# Designing a nanobody against the UNC-10 C2 domain

The target is a C2 domain of the Rab-3-interacting molecule UNC-10 from Caenorhabditis elegans.

Target sequence: IFGRIEVSFVYSHHDRQLSVALVRGFDLPPRSDGTPRNPYVKIFLLPDRSEKSRRQSAVIAETLMPVWDEVFYYNGLTEPMLLQRVLELTVWDYDKFGTNSFLGETLIDLASVPLDGEHSLMC

Starting nanobody: QVQLVESGGGLVQAGGSLRLSCAASGFTFPIIFMYWYRQAPGKEREWVAAIRVSDDSTEYADSVKGRFTISRDNAKNTVYLQMNSLKPEDTAVYYCYVSSGGEYWGQGTQVTVSA

Computed backbone of the complex, before any changes:
């Protein structure tokens, strides 16, 4: 059983802006030694993988149920541009002294979700 | 077994051209985008180009727009990078990258552009 994350997003035609709210995670797997994780999330609005596309949440120390409650913005997006994009969220375990560990990913095809209001997903 | 195998690198003079290839095999999940990255000595790996598998639409880093073209051959599951008007600044190891149920990198192919 893999963990889950709660994400919501809204697109504003007037502002040409996608807002991505990273709310929280659930049931993340502990480390192999049984200790809890230090979860954080990286976000890309694919196919763009430049720094202009990259977003990163705060690290929440020692938890398997992090609450991030952060909002990230992507500006300058027309609706046709948005419908060609895939929102990638990857969850990582921060290691102060070593290499961060990959915990999972979620891909949201923005052409396959309604854009007429706020939407929330459990991934 | 997932594999990404790059080829086509080499030494070329400034203003010249090279074509890189990347053959992809062993993926069990759908591939949405295929990518090229590069890493110059002493620098972080940087994104260069992307192509969407479903419709071949493309996107490029600003530093290569108008000079590089990404393309693919669906029948062979192969992605290409045509590099024209090469500059010494393009010298790097070029990597094929796919995110499909995980992150997968090729071993890279060296491109060296001499003055």

The site on the target spans loop residues P47, D48, R49, S50 and R85, strand residues L46, V86, E88 and D109, and helical residues K52, L83 and Q84. Numbering is sequential along each chain and follows no antibody scheme.

All structures and outcomes here come from computation, not measurement. Each round makes substitutions in the baseline, the best nanobody so far.

## Round 1: D55N + D56G + S99I

What happens when CDR2 loses two acids and CDR3 gains an isoleucine?

Prediction: Binding is weaker, and the baseline stays.

Neither aspartate has a steady target contact, whereas binder S99 hydrogen-bonds to target E105, which an isoleucine side chain cannot do. That loss may matter, but the variant has no reliable pose and the substitutions cannot be separated.

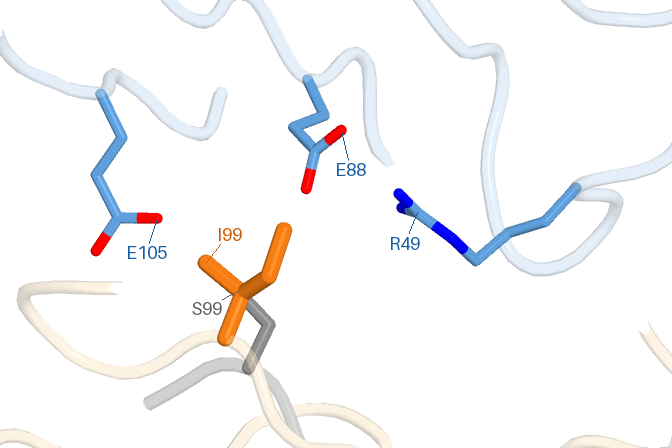
S99I near target R49, E88 and E105, with the old side chain gray, the new one orange and target residues blue. The close-ups each come from a single predicted structure, whose polar contacts are dashed; a bond that most other predictions lack is treated as absent in the text.

## Round 2: Y35M + A50W + G102H

How does one substitution in each CDR affect binding?

Prediction: Affinity is far lower, so none is kept.

Binder Y35 rests against target P47 and R49, while binder A50 and G102 graze target P47 and E105, respectively. Losing the tyrosine ring or crowding the proline with tryptophan could explain why the variant cannot be placed confidently.

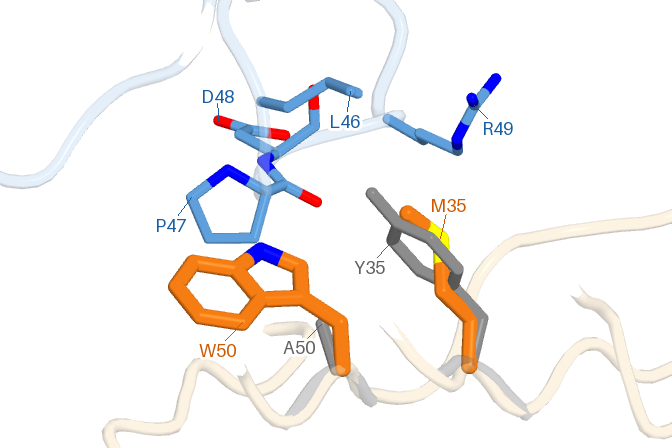
Y35M + A50W laid onto the earlier pose, beside target L46, P47, D48 and R49.

## Round 3: I32L + F33L + S99D

What do two leucines in CDR1 and an aspartate in CDR3 do?

Prediction: The effect is strongly negative, and the baseline holds.

Binder F33 covers a hydrophobic patch of target L46, P47 and V86, and binder I32 brushes target V86 and L107. Leucine may cover the patch less well than a ring, and binder D99 may repel target E105. Without a dependable pose, both remain guesses.

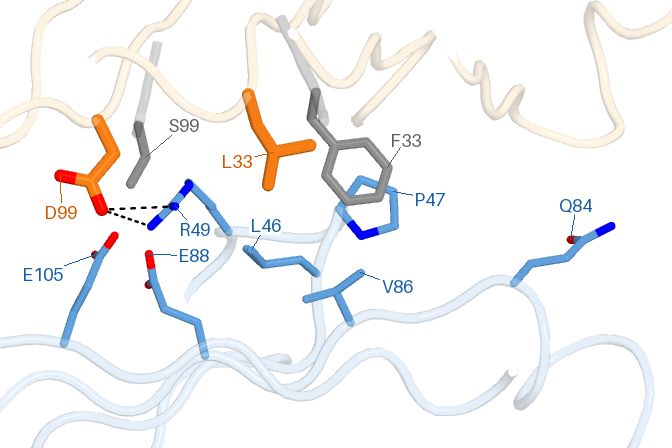
S99D + F33L with target L46, P47, R49, V86, E88 and E105.

## Round 4: D55S

Does exchanging a CDR2 aspartate for serine matter?

Prediction: Affinity is about the same, and the substitution is not kept.

Binder D55 has no steady partner, and serine only skims target Q84. Elsewhere, binder R52 gains a salt bridge to target D109, while binder Y37 and W47 lose packing against the target's D48–S50 stretch. These changes may cancel out.

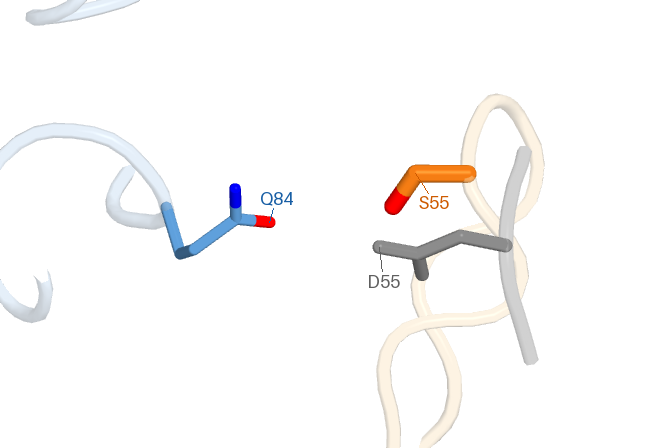
D55S beside target Q84.

## Round 5: S99E

What if this CDR3 serine becomes glutamate?

Prediction: Binding is much weaker, so serine stays.

A small hydrogen-bond partner for target E105 becomes a longer, negative side chain, and no convincing pose emerges. Repulsion from target E105 or E88 is plausible in this baseline.

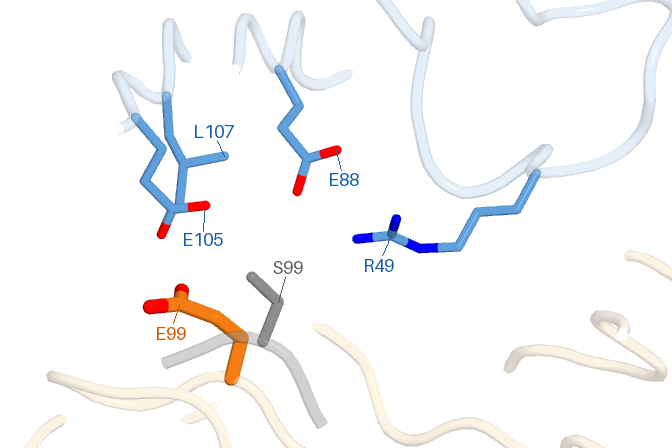
S99E among target R49, E88, E105 and L107.

## Round 6: I32M + F33Y

How does CDR1 respond to methionine and tyrosine?

Prediction: There is a large negative effect, and both are discarded.

Binder I32 lightly touches target V86 and L107, and binder F33 lies on target L46, P47 and V86. Tyrosine might bury a hydroxyl without a partner, or flexible methionine might fit worse than branched isoleucine. The variant's placement is too uncertain to tell.

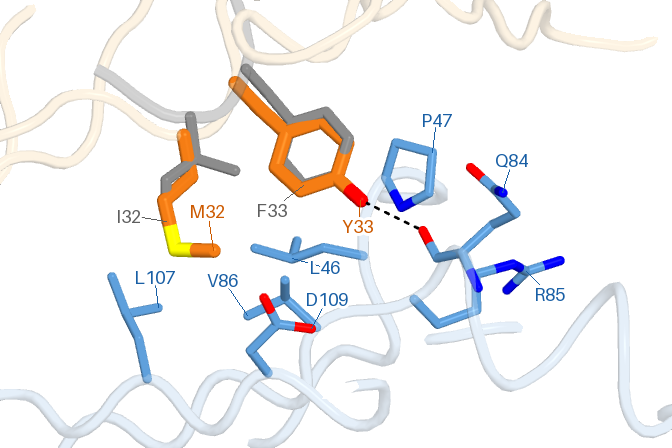
F33Y + I32M near target L46, P47, V86 and L107.

## Round 7: S57F

What comes of replacing a CDR2 serine with phenylalanine?

Prediction: Binding is stronger, and S57F enters the baseline.

Binder S57 makes no lasting contact, but phenylalanine reaches target P47 and Q84. Aromatic rings sit well against proline, so the added packing probably explains the gain.

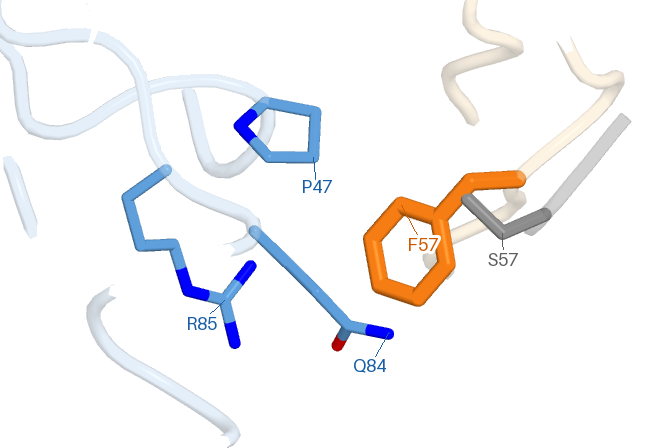
S57F with target P47, Q84 and R85.

## Round 8: R52W + S100L

What is the effect of tryptophan in CDR2 with leucine in CDR3?

Prediction: Affinity is much lower, leaving the baseline unchanged.

Binder R52 hydrogen-bonds to the backbone of target Q84, while binder S100 only grazes target E105. Tryptophan lacks arginine's flexible reach and charge, making it the likelier cause, though it is not tested alone and the variant has no trustworthy pose.

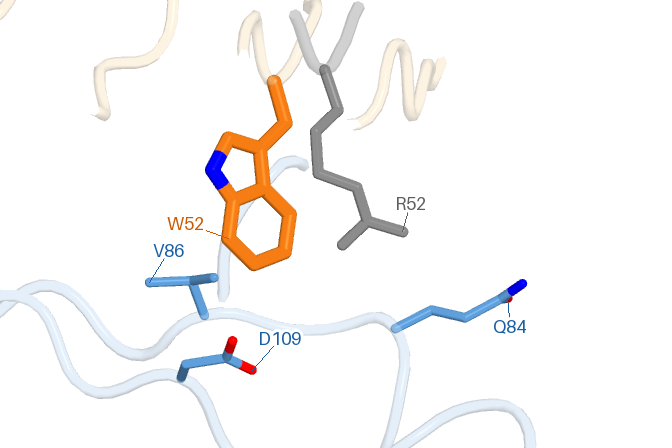
R52W near target Q84, V86 and D109.

## Round 9: D55S

How does this CDR2 substitution behave with binder F57 present?

Prediction: Binding is essentially unchanged, and the baseline keeps D55.

Unlike the aspartate, serine hydrogen-bonds to target Q84, and binder R52 again gains a salt bridge to target D109. Losses may offset this: binder Y37 gives up its hydrogen bond and packing with target R49, and binder W47 its packing with target D48.

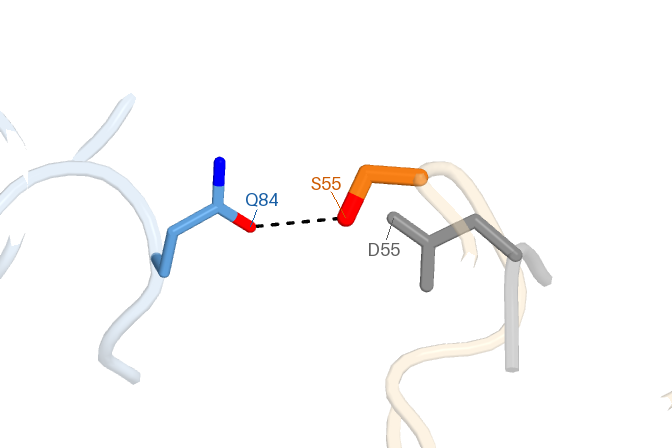
D55S next to target Q84.

## Round 10: P30D + D55S

What if D55S comes with an aspartate in CDR1?

Prediction: The effect is positive, and both join the baseline.

The bonds from binder S55 to target Q84 and binder R52 to target D109 appear again. Binder E59, Y97 and S99 lose contacts with target P47, R49 and E105, respectively, and binder K65 approaches the like-charged target K52.

D55S alone is neutral on the same baseline, which points to P30D or the pairing. Neither residue at binder position 30 steadily touches the target, so the contacts do not explain the gain.

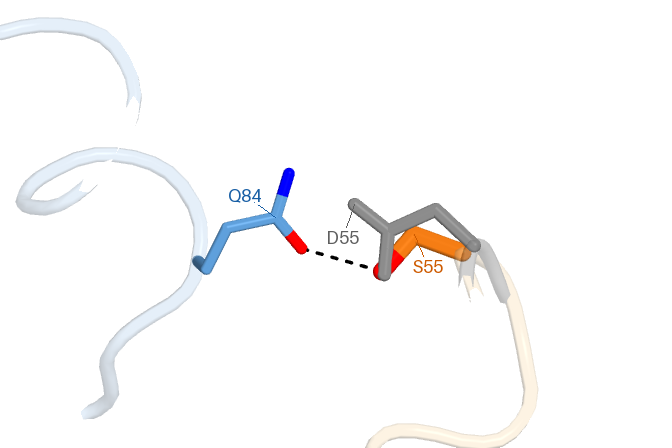
D55S beside target Q84, with the old binder laid onto the new pose.

## Round 11: T28I + S99E + E103K

What follows from an isoleucine in CDR1 and two charge changes in CDR3?

Prediction: Affinity is higher, and all three are carried forward.

Binder S99 only brushes target R49, whereas glutamate forms a salt bridge with it, despite lying near the acidic target E88. Binder positions 28 and 103 have no steady contacts before or after.

S99E alone is predicted to be harmful in round 5, so context matters. Perhaps E103K eases repulsion, or serine is cheaper to replace now that its bond to target E105 is gone. No single substitution can take the credit.

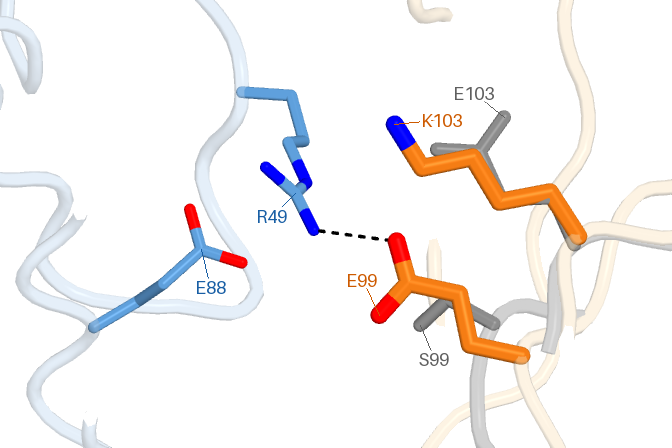
S99E + E103K with target R49 and E88.

## Round 12: R52Q + F57S + G101S

How do neutral polar residues in CDR2 and CDR3 fare?

Prediction: Binding is far weaker, and the baseline stands.

Binder R52 engages target Q84 and D109, binder F57 lies against target P47, Q84 and R85, and binder G101 has no steady partner. Glutamine cannot keep the salt bridge and serine cannot replace the ring, which probably explains the lack of a reliable pose.

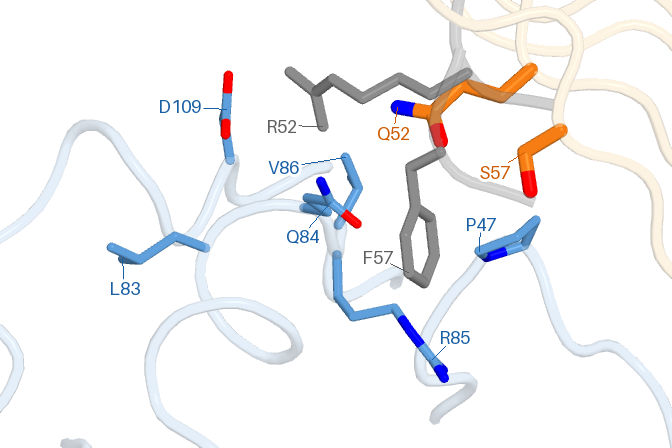
R52Q + F57S among target P47, Q84, R85 and D109.

## Round 13: R52Y + E59R

What happens when CDR2 trades arginine for tyrosine and glutamate for arginine?

Prediction: The effect is sharply negative, so neither is adopted.

The baseline has salt bridges from binder R52 to target D109 and from binder E59 to target R85. Neither replacement can preserve its bridge, which may outweigh any relief from removing an acid near target D48. The variant's position is uncertain.

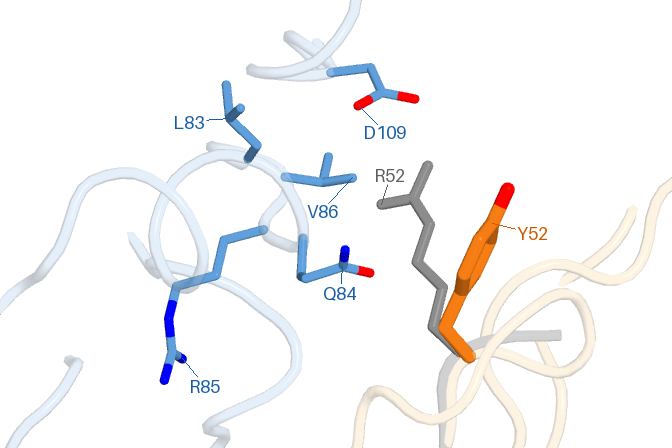
R52Y laid onto the earlier pose, near target Q84, R85 and D109.

## Round 14: I32R

What does arginine do in place of this CDR1 isoleucine?

Prediction: Much lower affinity results, and isoleucine remains.

Binder I32 now nestles against target V86. A long, charged side chain probably suits this hydrophobic contact poorly, although there is no dependable pose to confirm it.

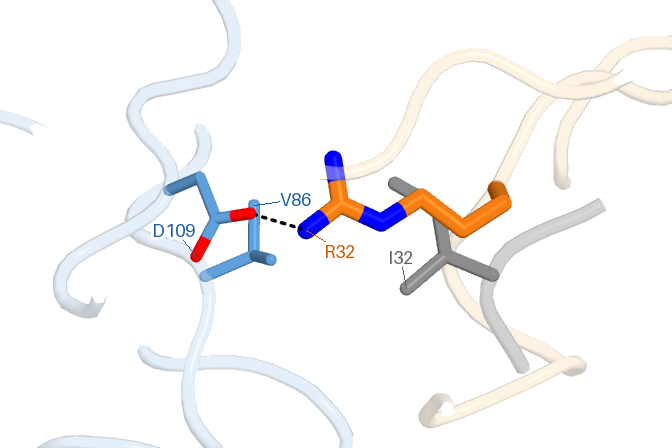
I32R beside target V86 and D109.

## Round 15: F29D + S54R

Does adding an acid to CDR1 and a base to CDR2 change anything?

Prediction: The effect is roughly neutral, and the baseline is retained.

Neither position makes steady contact with the target before or after substitution, which fits the lack of change.

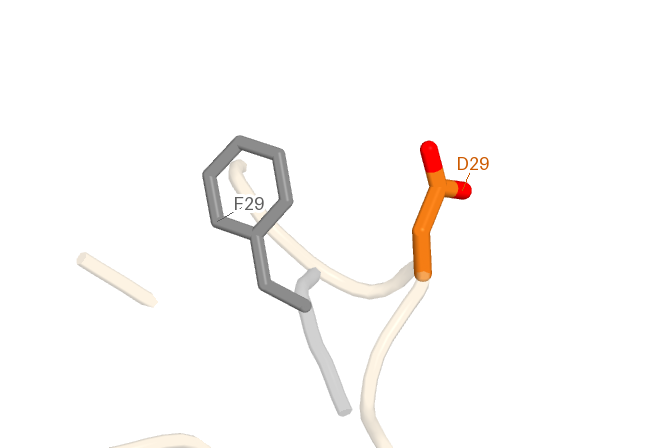
F29D, with no target residue close enough to draw.

## Round 16: Y35L + S55H

How do leucine in CDR1 and histidine in CDR2 affect binding?

Prediction: Binding becomes much weaker, and both are dropped.

Binder Y35 presses against target P47 and R49, and binder S55 hydrogen-bonds to target Q84. The variant yields no convincing pose. Both rounds that remove Y35 fare badly, suggesting its ring matters, but neither isolates it.

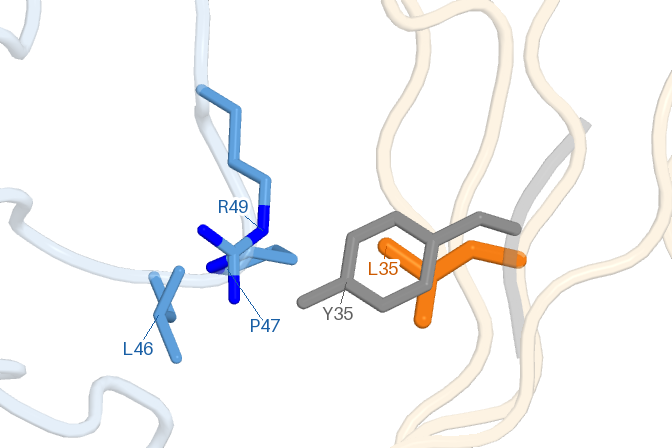
Y35L near target L46, P47 and R49.

## The resulting design

The best design carries T28I + P30D + D55S + S57F + S99E + E103K. Its predicted binding is far stronger than the starting nanobody's, and its interface is modelled with confidence.

Final sequence: QVQLVESGGGLVQAGGSLRLSCAASGFIFDIIFMYWYRQAPGKEREWVAAIRVSSDFTEYADSVKGRFTISRDNAKNTVYLQMNSLKPEDTAVYYCYVESGGKYWGQGTQVTVSA

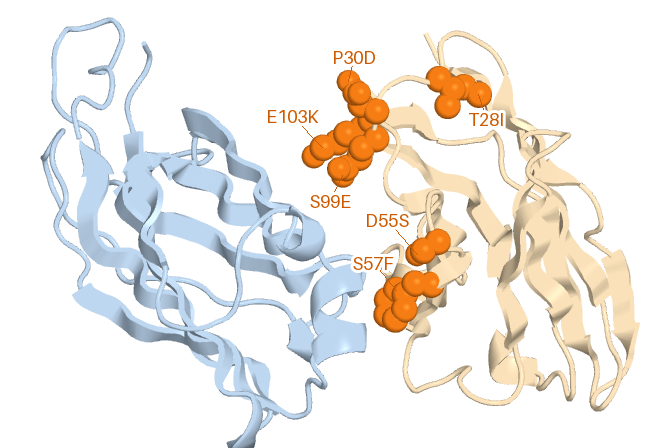
The whole complex, with the target pale blue, the binder pale orange and side chains that differ from the start as orange spheres.

## What this target wants from a binder

The predictions favor hydrophobic and aromatic cover over target L46, P47 and V86, supplied by binder I32, F33, Y35, the small A50 and F57. Binder framework residue W47 extends the packing across target D48, R49 and S50. Single substitutions support I32 and F57 most directly.

Around this core, the predictions favor complementary charges: binder R52 with target D109, binder E59 with target R85, and binder D62 with target K52. Binder R52 and S55 also hydrogen-bond to target Q84. Binder E99 pairs with target R49, but is favored only alongside other substitutions.

The predictions argue against arginine at binder position 32 and against adding glutamate at 99 to the starting design alone. Less directly, they caution against altering binder F33 or Y35, enlarging A50, replacing R52 or reversing the charge of E59.